Researcher: The target is a DUF1292 domain-containing protein from the Klebsiella/Raoultella group: MVTQKLVETYMLVSDQQSRVKYEVFAGDEDLYALVTVFGDDPDVHIVGYDSLTLSDSEDIRSQIEEHFAATYP

The starting binder is an antibody Fv, numbered sequentially along each chain: VH: QVQLVQSGAEVKKPGASVKLSCKASGYKFIKHKINWVRQAPGQGLEWIGRINPLIDYASYAQKFQGRATLTADESTSTAYMELSSLRSEDTAVYFCARAGNANFHYYIDYWGQGTLVTVSS VL: DIQMTQSPSSLSASVGDRVTITCRASQSIGKSLNWYQQKPGKAPKLLIYAASSLQSGVPSRFSGSGSGTDFTLTISSLQPEDFATYYCQQQLGFTSTFGQGTKVEIK

How does it sit?

Modeller: Every structure and outcome here is a prediction, with no measured affinity behind it. Heavy-chain K31 and K33 form salt bridges with target D30 and D50. In CDR-H2, N52 hydrogen-bonds to target S51, while I55 and Y57 cover the strand from G48 to D50. Heavy-chain F104 lies between target L52 and the helix bearing Q63, E66 and H67. In CDR-L3, L92 meets target T71, and F94 rests on V37, V47, G48 and Y49.

Researcher: What does light-chain F94Y do?

Modeller: Predicted affinity decreases sharply. Tyrosine keeps target V37 and V47 but loses G48 and Y49. Its added hydroxyl probably fits poorly on this largely nonpolar patch.

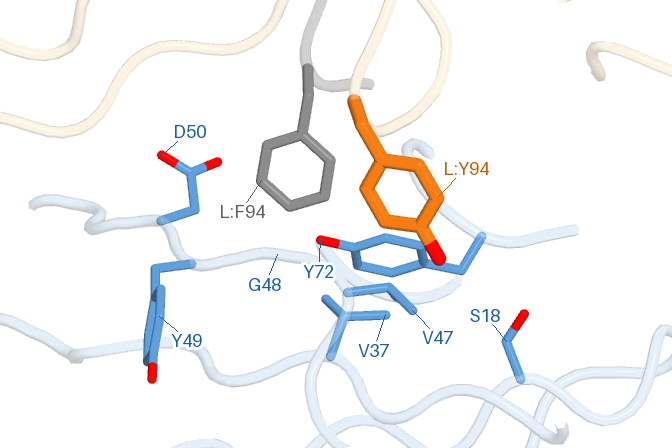
Light-chain F94Y near target V37, V47, G48 and Y49, with the old side chain gray, the new one orange and target residues blue. These views use one predicted model apiece and draw its polar contacts as dashes; a bond that most other predictions lack is treated as absent in the text.

Researcher: And heavy-chain Y57S?

Modeller: Predicted affinity decreases. The tyrosine lies over target G48 and Y49, whereas serine only grazes Y49. Glycine leaves a strand's backbone exposed, and serine seems too short to cover it.

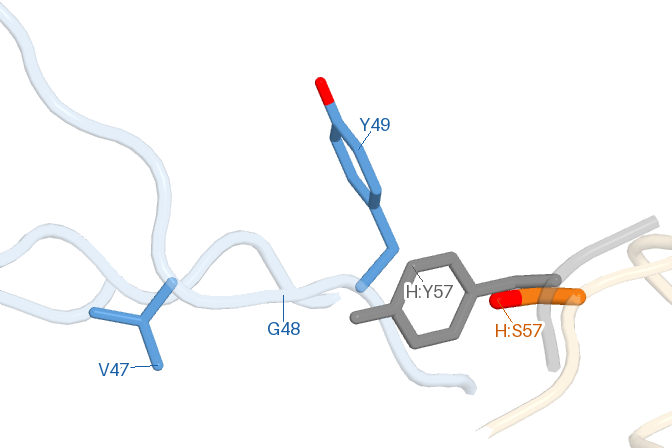
Heavy-chain Y57S beside target V47, G48 and Y49.

Researcher: What about heavy-chain H105Y with light-chain L92V?

Modeller: Predicted affinity increases, and this variant becomes the parent. Heavy-chain H105 has no lasting contact, but tyrosine reaches target A70. Light-chain V92 meets target P73 instead of T71. Hydrogen bonds also appear from light-chain S32 to the target's A70 backbone, and between the backbones of light-chain G93 and target T71. The pair may seat the binder more snugly at the helix end, though neither substitution can be credited alone.

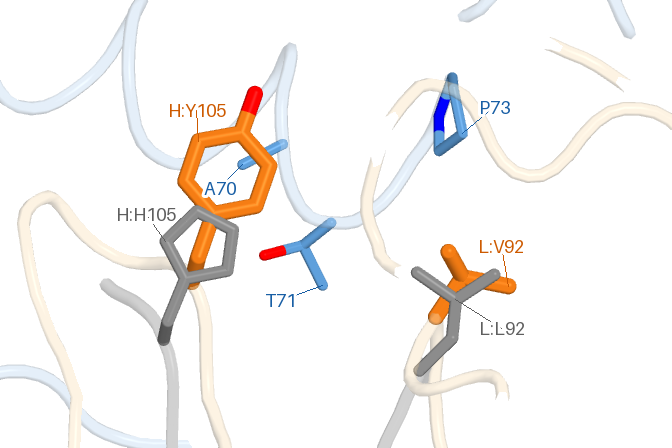
Light-chain L92V and heavy-chain H105Y with target A70, T71 and P73.

Researcher: How does heavy-chain Y57F fare with light-chain S32D?

Modeller: There is a large decrease in predicted affinity. Phenylalanine still covers target G48 and Y49, but lacks the hydrogen bond that Y57 makes to the V47 backbone in this parent. Aspartate loses serine's bond to target A70, and the link from light-chain G93 to T71 goes too. Each substitution removes a hydroxyl that can donate to backbone, so either could be responsible.

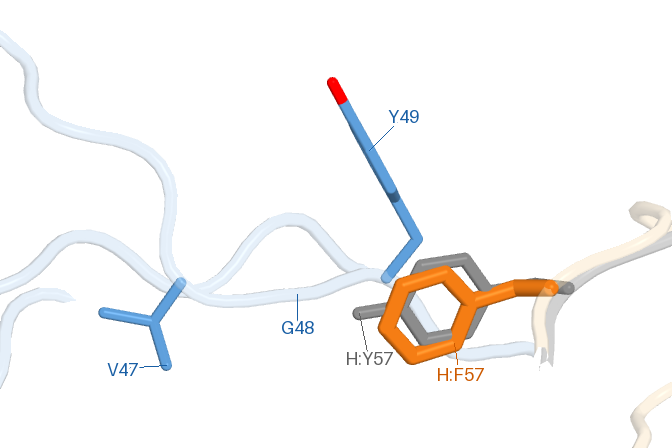
Heavy-chain Y57F against target V47, G48 and Y49.

Researcher: Suppose heavy-chain Y106W comes with light-chain F94D.

Modeller: Predicted affinity decreases. Heavy-chain Y106 only brushes target S51, L52 and H67, and tryptophan finds no stable contact. Aspartate gives up phenylalanine's packing, just skimming target V47 and G48, and heavy-chain N52 loses a hydrogen bond to D50. A charge on the nonpolar patch is a plausible cause.

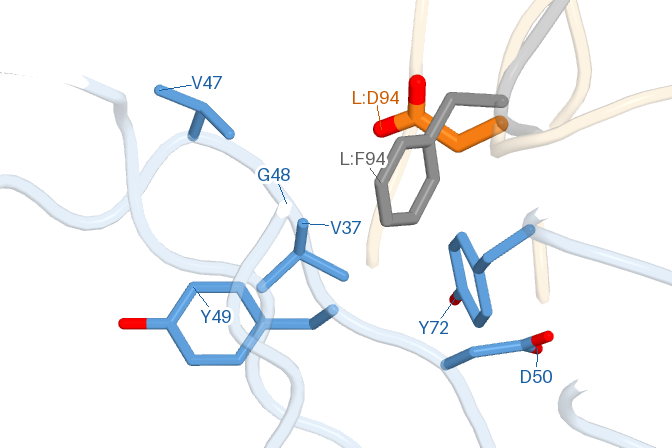
Light-chain F94D near target V37, V47, G48 and Y49.

Researcher: What follows from heavy-chain K28D and Y106R?

Modeller: Predicted affinity decreases steeply. Heavy-chain K28 pairs with target E29; aspartate breaks that bridge and brings negative charge toward an acidic loop. Arginine gains a salt bridge with target D50, but heavy-chain N52 loses its bond there. The new bridge apparently cannot offset the costs.

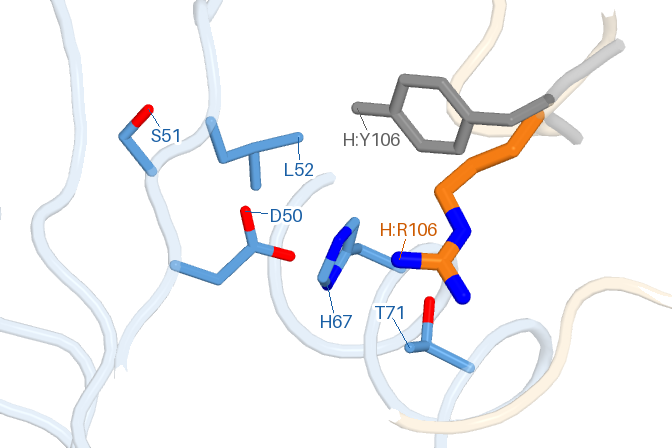
Heavy-chain Y106R among target D50, S51, L52 and H67.

Researcher: And light-chain F94L?

Modeller: Here predicted affinity increases, so leucine is carried forward. It keeps target V37, V47 and G48 while letting go of Y49. The contacts alone don't explain the gain; perhaps a smaller nonpolar side chain fits the valines more comfortably.

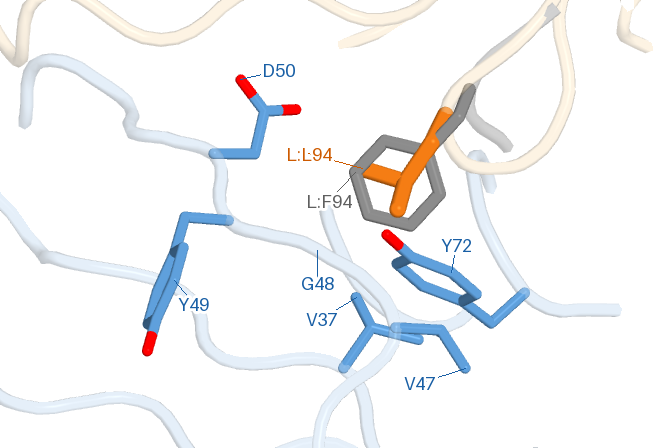
Light-chain F94L with target V37, V47, G48 and Y49.

Researcher: What happens with heavy-chain L54M and F104I?

Modeller: This pair decreases predicted affinity. Methionine meets target Y32 as leucine does, and isoleucine keeps phenylalanine's partners, L52, Q63, E66 and H67. Heavy-chain K33 and Y106 even gain hydrogen bonds to target backbone. The contacts leave the decline unexplained, though a flat ring may fill the space beside the helix better.

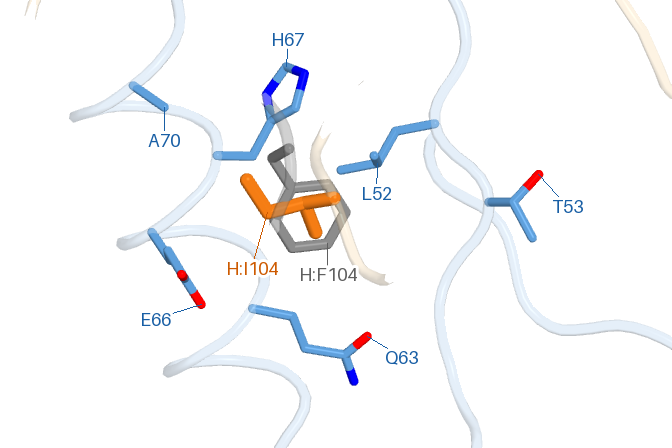
Heavy-chain F104I between target L52 and Q63, E66 and H67.

Researcher: How about heavy-chain L54F with light-chain G93W?

Modeller: Predicted affinity increases, and both substitutions enter the parent. Phenylalanine keeps target Y32 and adds S51. Light-chain G93 offers only its backbone bond to target T71. Tryptophan preserves that, spreads across S14, S18, V20, V37 and Y72, and hydrogen-bonds to the P73 backbone. Light-chain V92 also picks up T71. Filling the space between the target's sheet and tail probably helps, but the two substitutions are not separated.

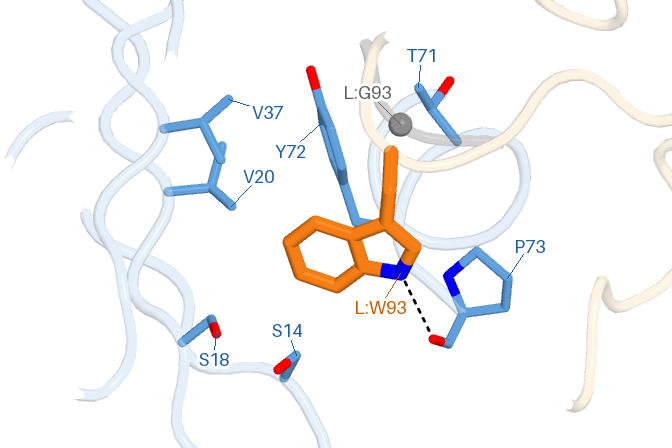
Light-chain G93W among target S14, S18, V20, V37, T71, Y72 and P73.

Researcher: Does light-chain S32T matter?

Modeller: Predicted affinity is essentially unchanged, and the parent keeps serine. Both side chains hydrogen-bond to the target's A70 backbone, so the extra methyl group appears merely tolerated.

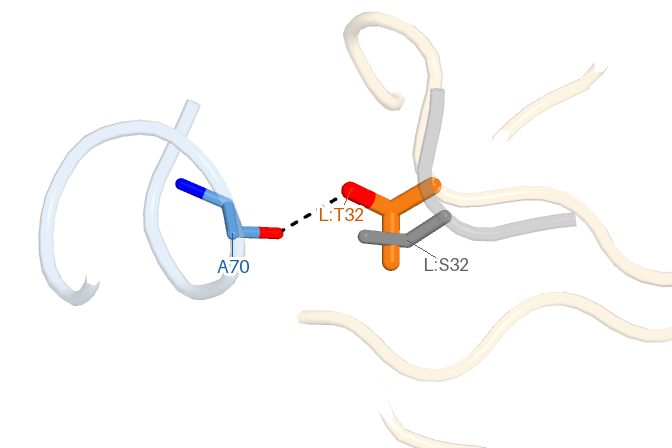
Light-chain S32T beside target A70.

Researcher: What about heavy-chain F104Y and Y106F?

Modeller: Predicted affinity holds about level, so the parent stays. Tyrosine at 104 keeps the ring's packing and adds hydrogen bonds to target Q63 and the T53 backbone. Phenylalanine at 106 loses the faint contacts there. Heavy-chain K31 parts from target D30, and light-chain W93 from V20 and the P73 backbone. Gains and losses may cancel.

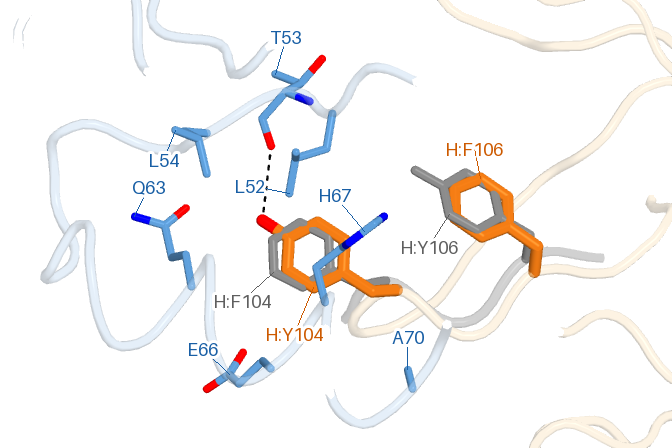
Heavy-chain F104Y and Y106F near target L52, T53, Q63, E66 and H67.

Researcher: And heavy-chain K31S?

Modeller: It makes little difference to predicted affinity and is not kept. Serine loses the salt bridge with target D30, and light-chain W93 again lets go of V20 and the P73 backbone. These contacts seem dispensable, perhaps because water competes well for a charged pair on a loop.

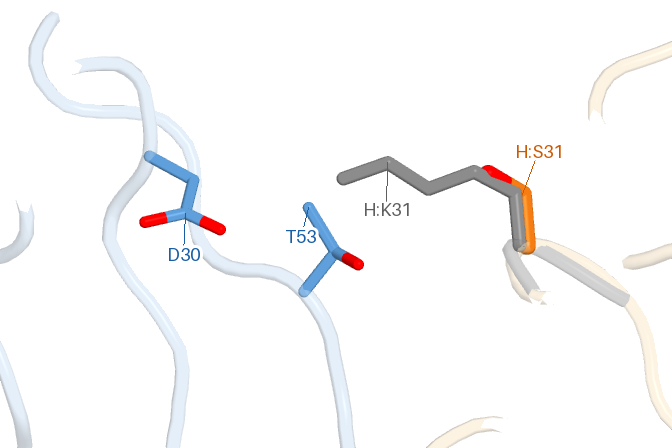
Heavy-chain K31S with target D30 and T53.

Researcher: What comes of heavy-chain Y106G with light-chain L94K?

Modeller: Predicted affinity decreases greatly. Lysine trades leucine's packing on target V37, V47 and G48 for a hydrogen bond to the V47 backbone. Glycine makes no contact and may loosen CDR-H3: heavy-chain N103 gains target L52 and T53 while F104 loses Q63. Light-chain V92 and W93 also lose T71 and S14, respectively. Both the charge and the flexibility could contribute.

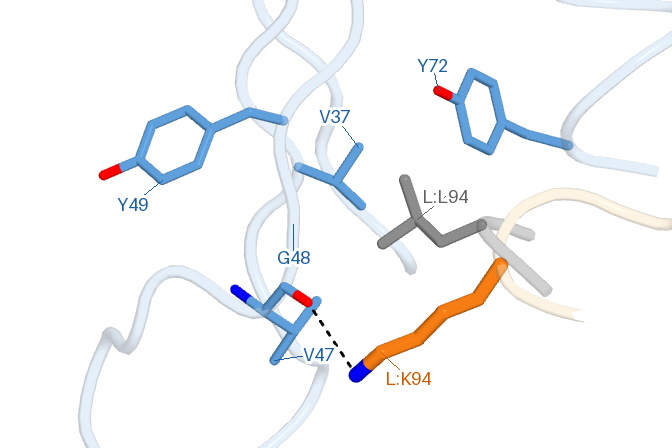
Light-chain L94K near target V37, V47 and G48.

Researcher: And heavy-chain F104L with light-chain L94R?

Modeller: The decrease in predicted affinity is large. Leucine at 104 keeps target E66 and H67 but loses L52 and Q63. Arginine scarcely reaches target V47, and light-chain W93 gains V47 and G48. Heavy-chain K31 loses its bridge, light-chain S32 its bond to A70, and V92 its contact with T71. Weakening both hydrophobic sites probably unsettles the wider interface.

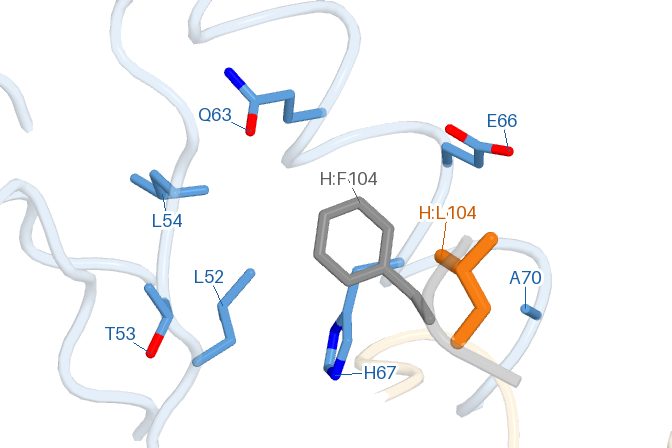
Heavy-chain F104L by target L52, Q63, E66 and H67.

Researcher: What do heavy-chain F54I and F104D give?

Modeller: Together they decrease predicted affinity substantially. Isoleucine keeps target Y32 but loses S51. Aspartate abandons all of F104's contacts, plausibly because it is short and repelled by target E66. Heavy-chain K33 gains the S51 backbone and I55 gains L34, apparently without compensating, while light-chain W93 loses V20.

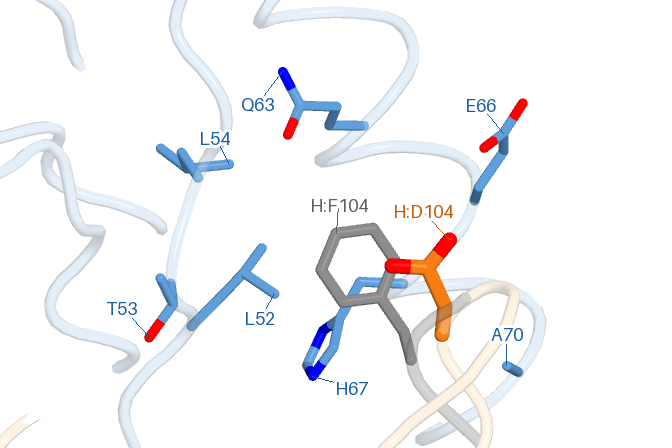
Heavy-chain F104D near target L52, Q63, E66 and H67.

Researcher: Which design is best overall?

Modeller: The one with heavy-chain L54F and H105Y and light-chain L92V, G93W and F94L. Its predicted affinity is far above the start's, and its interface is modelled with confidence: VH: QVQLVQSGAEVKKPGASVKLSCKASGYKFIKHKINWVRQAPGQGLEWIGRINPFIDYASYAQKFQGRATLTADESTSTAYMELSSLRSEDTAVYFCARAGNANFYYYIDYWGQGTLVTVSS VL: DIQMTQSPSSLSASVGDRVTITCRASQSIGKSLNWYQQKPGKAPKLLIYAASSLQSGVPSRFSGSGSGTDFTLTISSLQPEDFATYYCQQQVWLTSTFGQGTKVEIK

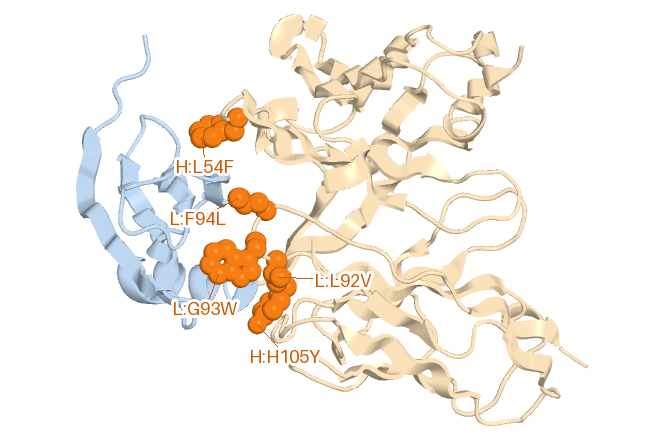
The final complex, with the target pale blue, the binder pale orange and side chains that differ from the start as orange spheres.

Researcher: What does this target want from a binder?

Modeller: The predictions favor nonpolar coverage of its strands and helix, edged with hydrogen bonds to backbone. Light-chain 94 does best with leucine against target V37 and V47. Heavy-chain 57 favors tyrosine over G48 and Y49, and light-chain 32 a small hydroxyl side chain for A70.

Paired substitutions give less certain support for tryptophan at light-chain 93, valine at 92, and aromatic rings at heavy-chain 54, 104 and 105. Heavy-chain K28 and K33 complement target E29 and D50, while K31 appears optional.

The predictions argue against tyrosine at light-chain 94 and serine at heavy-chain 57. Variants with a charge at light-chain 94, aspartate at light-chain 32 or heavy-chain 28, or no ring at heavy-chain 104 also fare worse, though each carries another substitution that may share the blame.